The target is the divalent-cation tolerance protein CutA from Leeia, possibly a single domain of it: MTNSNQIYMVWTNWPEDYDLTSLAHTLLKEKLVACINCFAPVTSYYEWEGRLESAKEIPVLMKTSMDRYPALQAKIIELHPYELPEILAVSTSDGLPAYCQWVENSVANT

The starting binder is a nanobody, numbered sequentially rather than by an antibody scheme: QVQLVESGGGLVQAGDSLRLSCAASGRSLSDLTVAWFRQAPGKEREFVAAITPIGDRTYYADSVRGRFTISKDNAKNTVNLRMNSLKSEDTAIYYCAAREPAPGPIRGGPGDYRYWGQGTQVTVSS

Folding the sequences together gives this model.
Amino acid sequence: MTNSNQIYMVWTNWPEDYDLTSLAHTLLKEKLVACINCFAPVTSYYEWEGRLESAKEIPVLMKTSMDRYPALQAKIIELHPYELPEILAVSTSDGLPAYCQWVENSVANT
Amino acid sequence: QVQLVESGGGLVQAGDSLRLSCAASGRSLSDLTVAWFRQAPGKEREFVAAITPIGDRTYYADSVRGRFTISKDNAKNTVNLRMNSLKSEDTAIYYCAAREPAPGPIRGGPGDYRYWGQGTQVTVSS
């Protein structure tokens, strides 16, 4: 059975009004993710260049394997419209074994 | 804490090429988004081109797309603007500007840039 610490939850934020369907299709077709969740828009707050900024963004959650994460990160960098995109990976500490195996199988052999 | 110095301006004929250079000190341009702006007499500064910190993306104003090329030279800590097929309407003071990379939507106005050079004059005669 696949160990849950081999499964990564990967977060990014995408700008509102960009084509997330094309992103999802590309990542799934290239077996970089097992699934991708596109959330409802949020308002993000941050400080930039000494100013308090805000932006409307769509949080995106992806599930992939530890082994595929470097290829996933590189693809997100290629496709992401931001100069400095948020890309954060969280290793899972536990998970349903069949689900973890499904994730591994989904991104295998690329 | 970034000092920017432009060079390479001058008087040229329409159709000529010119290369501007922006040299930085105090900080590596590999950490900053760098842009060229220009200002014709009596007009607002306008965006010309920008390049991301690692140089993987470039952006151009529609008026210069296909004629101008922005690039980085990491060995010299410089950013260059190669200007081909110059027109009289390209006559302006050209400014190098820099800012932190945007963690959100791309920003291109002069108010979004913190560091500025003193400018270099480009004059294109007909």

All structures, and every verdict on whether binding rises, falls or holds, are computed rather than measured.

In the first round, Y59W in the binder's CDR2 is predicted to give a poorer binder than the starting design, which serves as the template. Y59 has no stable contact, whereas tryptophan lies against target E83. Backbone hydrogen bonds rearrange and binder P105 leaves target A55, but these changes do not clearly explain the decline.

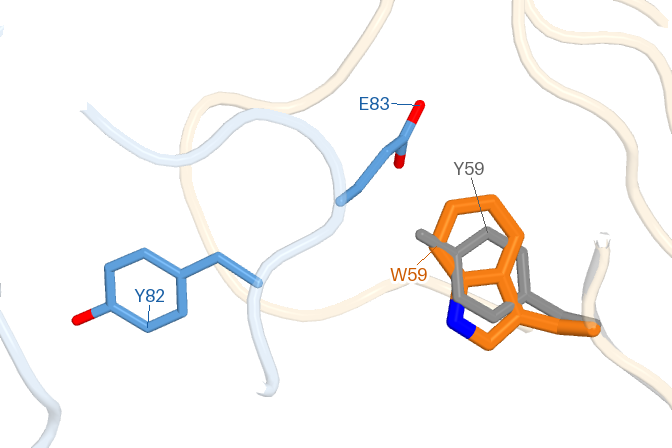
Y59W near target Y82 and E83, with the old binder overlaid on the new pose (old side chain gray, new orange, target residues blue). The close-ups each come from a single predicted structure, whose polar contacts are dashed; the description keeps to bonds found in a majority of the models.

Together, the CDR3 replacements G104S, P105L and G111S are predicted to make the nanobody bind more tightly. S104 forms a backbone hydrogen bond with target E83. L105 keeps target Y82 and exchanges A55 for Y18 and P81, ring-bearing neighbors suited to leucine. Position 111 loses its backbone bond to target R51. No single replacement can be credited, and all three enter the template.

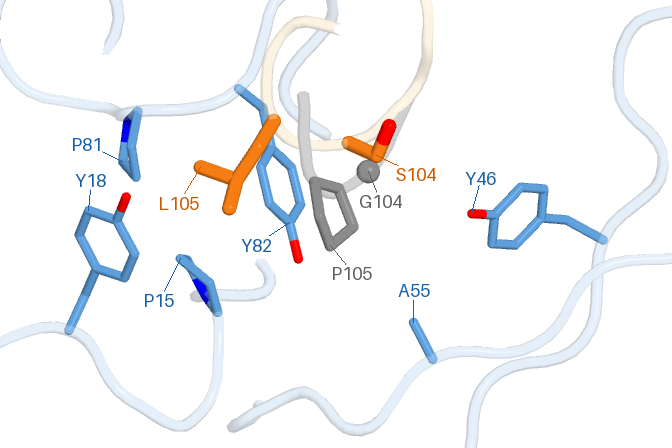
P105L and G104S among target Y18, Y46, P81 and Y82.

Following S104A, predicted affinity decreases relative to this template. Alanine settles against target Y46 and Y82 and gives up the backbone bond to E83. The pose shifts, and although binder L105 gains contacts, P101 and A102 lose their bonds to target W48, E83 and L84. Serine may help hold the loop in register, and it is retained.

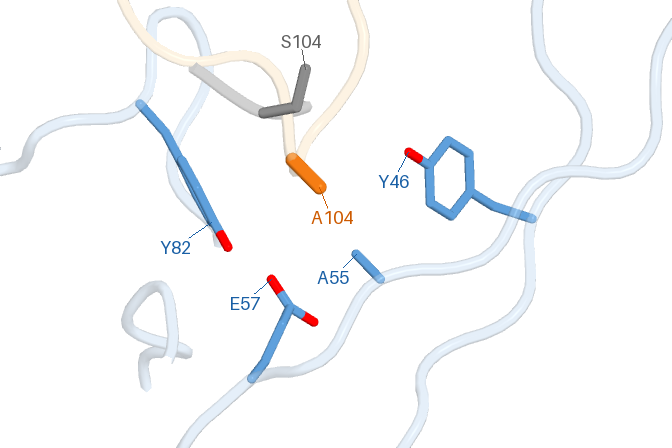
S104A beside target Y46 and Y82.

For the variant combining P101W, L105Y and I106L, modelled binding deteriorates sharply. In the template, P101 touches target W48 and L84, L105 meets Y18, P81 and Y82, and I106 rests on E83. The variant cannot be placed reliably, so crowding by the larger rings is only a conjecture.

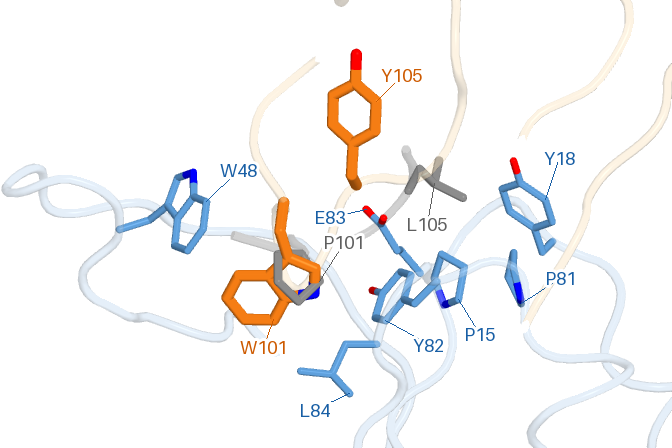
L105Y and P101W with target Y18, W48, Y82 and L84.

Against the same template, Y59D, P103A and L105Y are predicted to leave a far poorer binder, again without a dependable pose. Y59 only grazes target P81, but P103 sits against target Y46 and W48. Alanine removes the proline ring, while tyrosine enlarges position 105. Either could matter, as could the new negative charge.

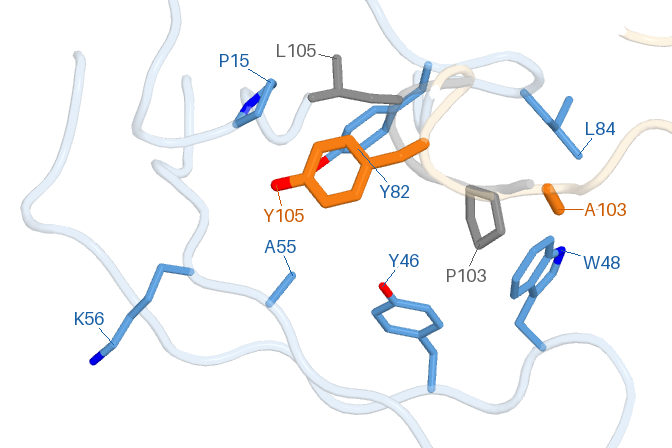
L105Y and P103A with target Y46, W48 and Y82.

R99E in CDR3 is expected to leave the nanobody binding much less tightly. Arginine lies against target W48 and forms a salt bridge with E83. No trustworthy pose emerges for glutamate, which would plausibly turn that attraction into repulsion. The template keeps R99.

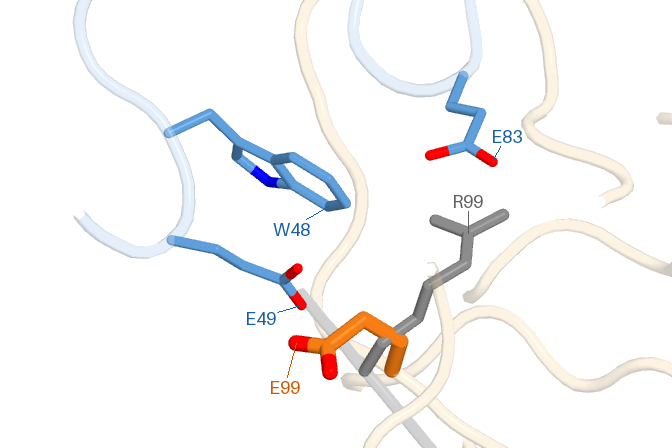
R99E near target W48, E49 and E83.

With A102L, L105P and G108L, expected affinity falls below the template's. L102 preserves the backbone bonds to target E83 and L84 and adds packing on E83, P105 gives up target P81, and position 108 stays uninvolved. Binder R99 also loses target W48, and E100 loses E49, suggesting that the loop seats less well.

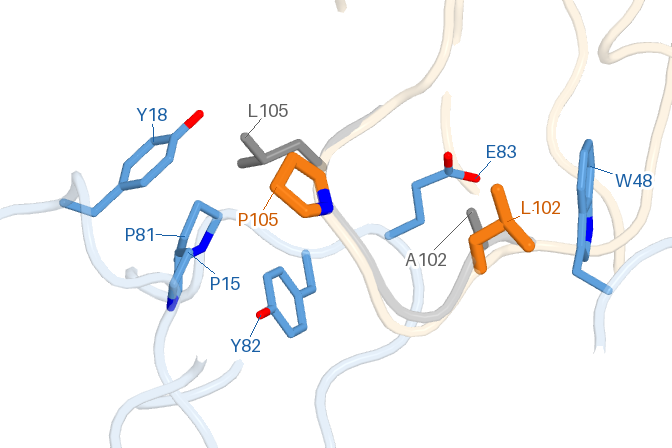
L105P and A102L with target Y18, W48, P81 and E83.

For the E100Q, L105H and I106L variant, predicted binding persists about unchanged. Q100 keeps both the backbone bond and the packing with target E49, so the charge here appears dispensable. H105 trades target Y18 for P15 while retaining P81 and Y82, and L106 still meets E83. The template stays as it is.

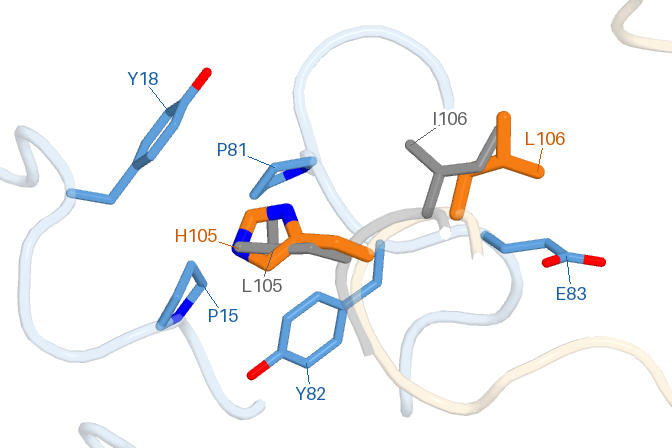
L105H and I106L with target P15, Y18, Y82 and E83.

P101Y, A102N and P103V are predicted to make a much worse binder than the template. The original residues form a compact CDR3 segment that touches target Y46 and W48 and hydrogen bonds through its backbone to W48, E83 and L84. Removing both prolines may disrupt its shape, though the variant's placement is too uncertain to tell.

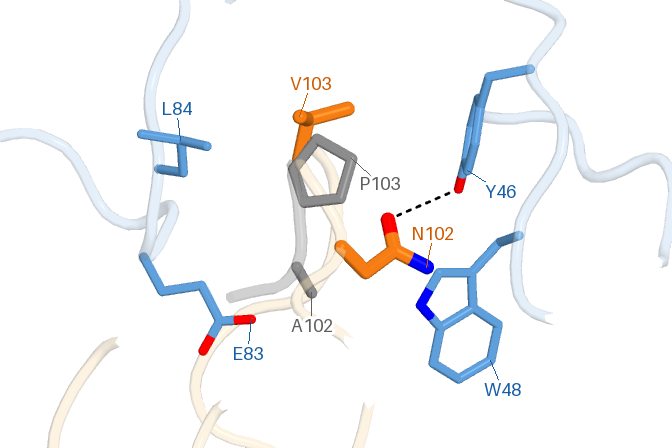
A102N and P103V with target Y46, W48, E83 and L84.

In CDR1, T33P is expected to loosen binding. Threonine hydrogen bonds to target E83, whereas proline, having no donor, merely rests against it. Binder E100 also loses its bond to target E49, and P103 its contact with W48. A polar partner for E83 seems preferable, and T33 remains.

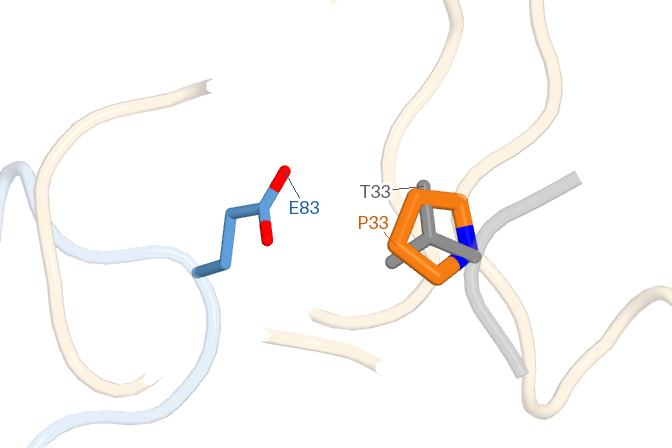
T33P beside target E83.

After P103I alone, predicted affinity drops steeply. The template's contacts with target Y46 and W48 give way to an unresolved pose. Isoleucine is also nonpolar, so the position likely depends on proline's compact ring or backbone restraint, consistent with the earlier alanine and valine variants.

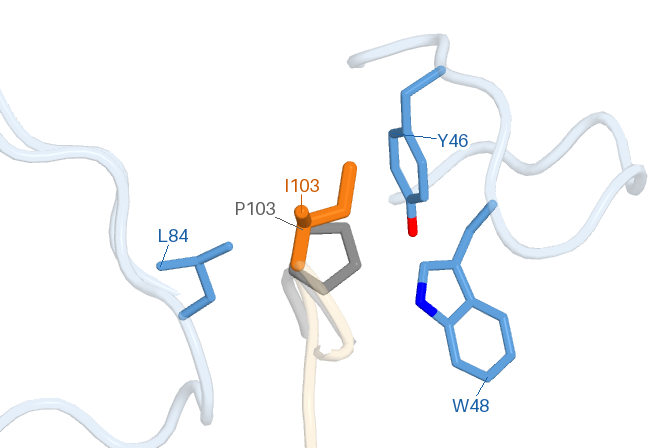
P103I with target Y46, W48 and L84.

For the P101L variant, computed binding deteriorates. Leucine retains the backbone bond to target W48 and the contact with L84, and also reaches E83. However, binder R57 loses its bonds to target I77 and H80, and R114 its salt bridge with E49. The larger residue may displace the rest of the interface.

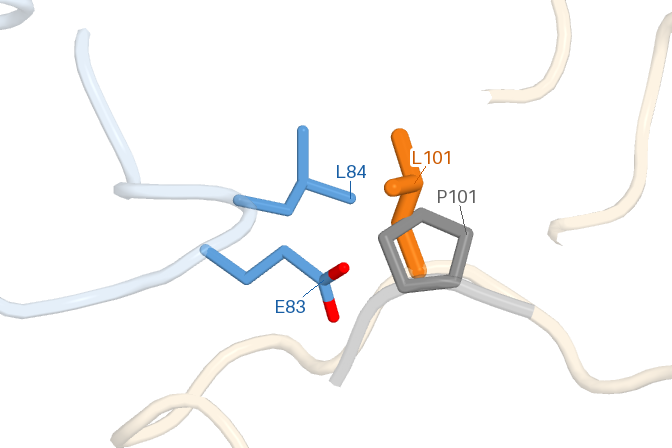
P101L beside target E83 and L84.

P101W on its own is predicted to leave a far poorer binder than the template. Where proline engages target W48 and L84, tryptophan yields no credible pose. It could therefore account for the earlier triple variant that contained it. The leucine, tyrosine and tryptophan results all fit limited room at this position, and proline stays.

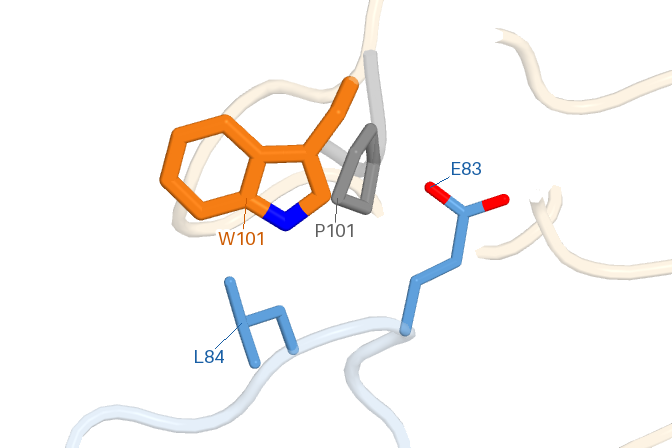
P101W beside target E83 and L84.

Combining I54V, Y59Q and P103D is expected to weaken binding greatly, and the binder's position becomes uncertain. Valine shortens a CDR2 side chain that contacts target I77, L84 and P85, while Y59 has little contact to lose. Aspartate in place of the proline beside target Y46 and W48 is a likely cause, though it is not isolated.

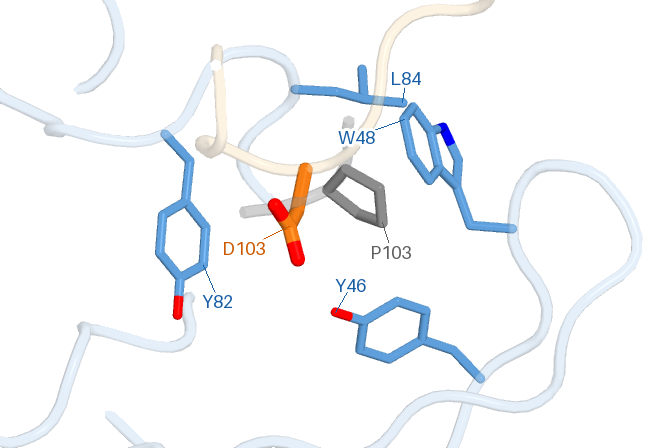
P103D, overlaid on the earlier design's pose, with target Y46, W48, Y82 and L84.

Following I54M, R57K and R114Y, computed affinity is roughly maintained. Methionine gives up the contacts with target I77, L84 and P85, and tyrosine forfeits the salt bridge with E49. K57 still donates hydrogen bonds to the target backbone at I77 and H80, with Y82 replacing E78. Binder D56 gains target I77, perhaps compensating in part. None is carried forward.

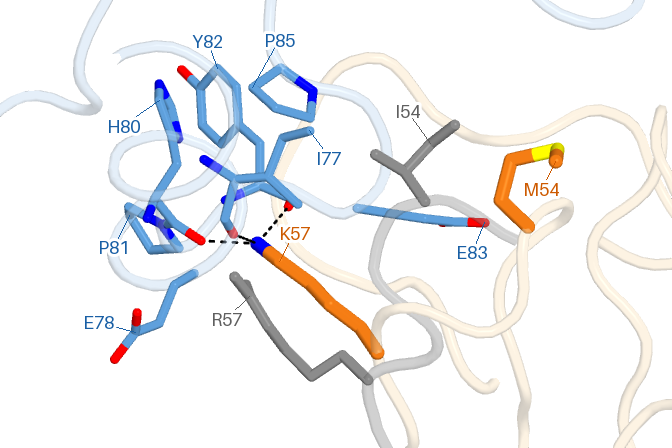
R57K and I54M with target I77, E78, H80, Y82 and P85.

For the D112N variant in CDR3, predicted binding improves. In the template, aspartate only brushes target W48, its starting salt bridge with R51 no longer evident. Asparagine hydrogen bonds to R51, while binder P101 gains contact with target E83 and I106 loses it. A neutral residue may better suit a surface that also carries acidic E49 and E53. This variant becomes the template.

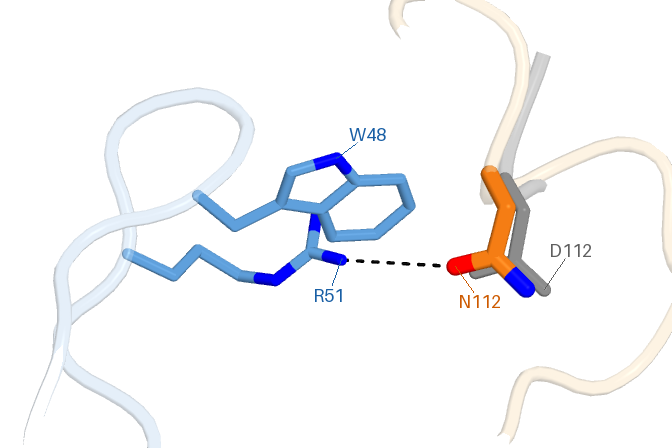
D112N beside target W48 and R51.

Against that template, G55A, N112Y and Y113F are predicted to give a better binder. Y112 exchanges the hydrogen bond for packing on target W48 and R51, both good partners for an aromatic ring. Binder A55 hardly reaches target I77, and F113 makes no lasting contact. Binder R107 gains a backbone bond to target E83, while E100 loses its bond to E49. Tyrosine is a plausible but unproven source of the gain, and all three replacements are kept.

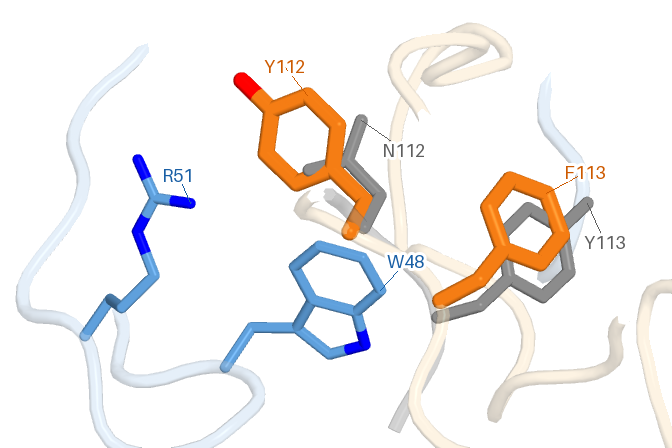
N112Y and Y113F near target W48 and R51.

The best design overall carries G55A, G104S, P105L, G111S, D112Y and Y113F. It is predicted to bind far better than the start, with moderate confidence in its modelled interface.

Its sequence is: QVQLVESGGGLVQAGDSLRLSCAASGRSLSDLTVAWFRQAPGKEREFVAAITPIADRTYYADSVRGRFTISKDNAKNTVNLRMNSLKSEDTAIYYCAAREPAPSLIRGGPSYFRYWGQGTQVTVSS

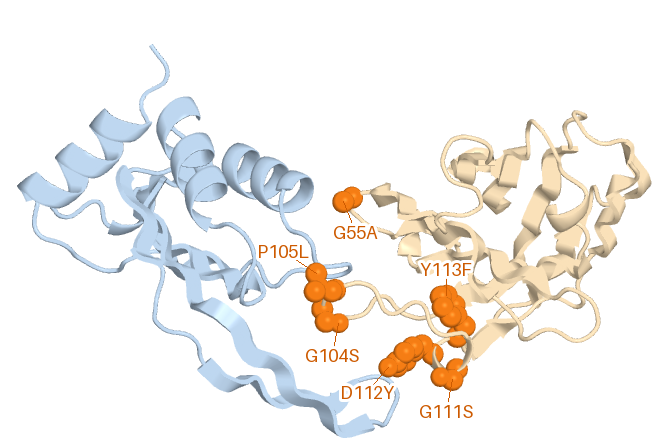
The final complex, with the target pale blue, the binder pale orange and side chains that differ from the start as orange spheres.

The predictions favor a binder that surrounds target W48 and E83, mainly with CDR3. Target E83 is best served by a positive charge at binder position 99 and a hydrogen bond donor such as threonine at 33. The compact P101, A102 and P103 segment fits against target Y46, W48 and L84 and supplies backbone hydrogen bonds, apparently supported by serine at 104.

Around this core, the favored design places leucine at 105 against target Y18, P81 and Y82, arginine at 107 opposite E53, and a neutral residue at 112, asparagine or tyrosine, beside R51. A basic side chain at 57 reaches the target backbone around H80. Binder positions 54, 100, 106 and 114 appear more tolerant, as does 105 toward histidine, although this evidence comes from combined replacements.

The predictions argue against reversing the charge at 99, enlarging 101, replacing P103, removing the hydroxyl at 33 or 104, and placing tryptophan at 59. Added local packing tends not to help when it costs the hydrogen bonds that position the loops.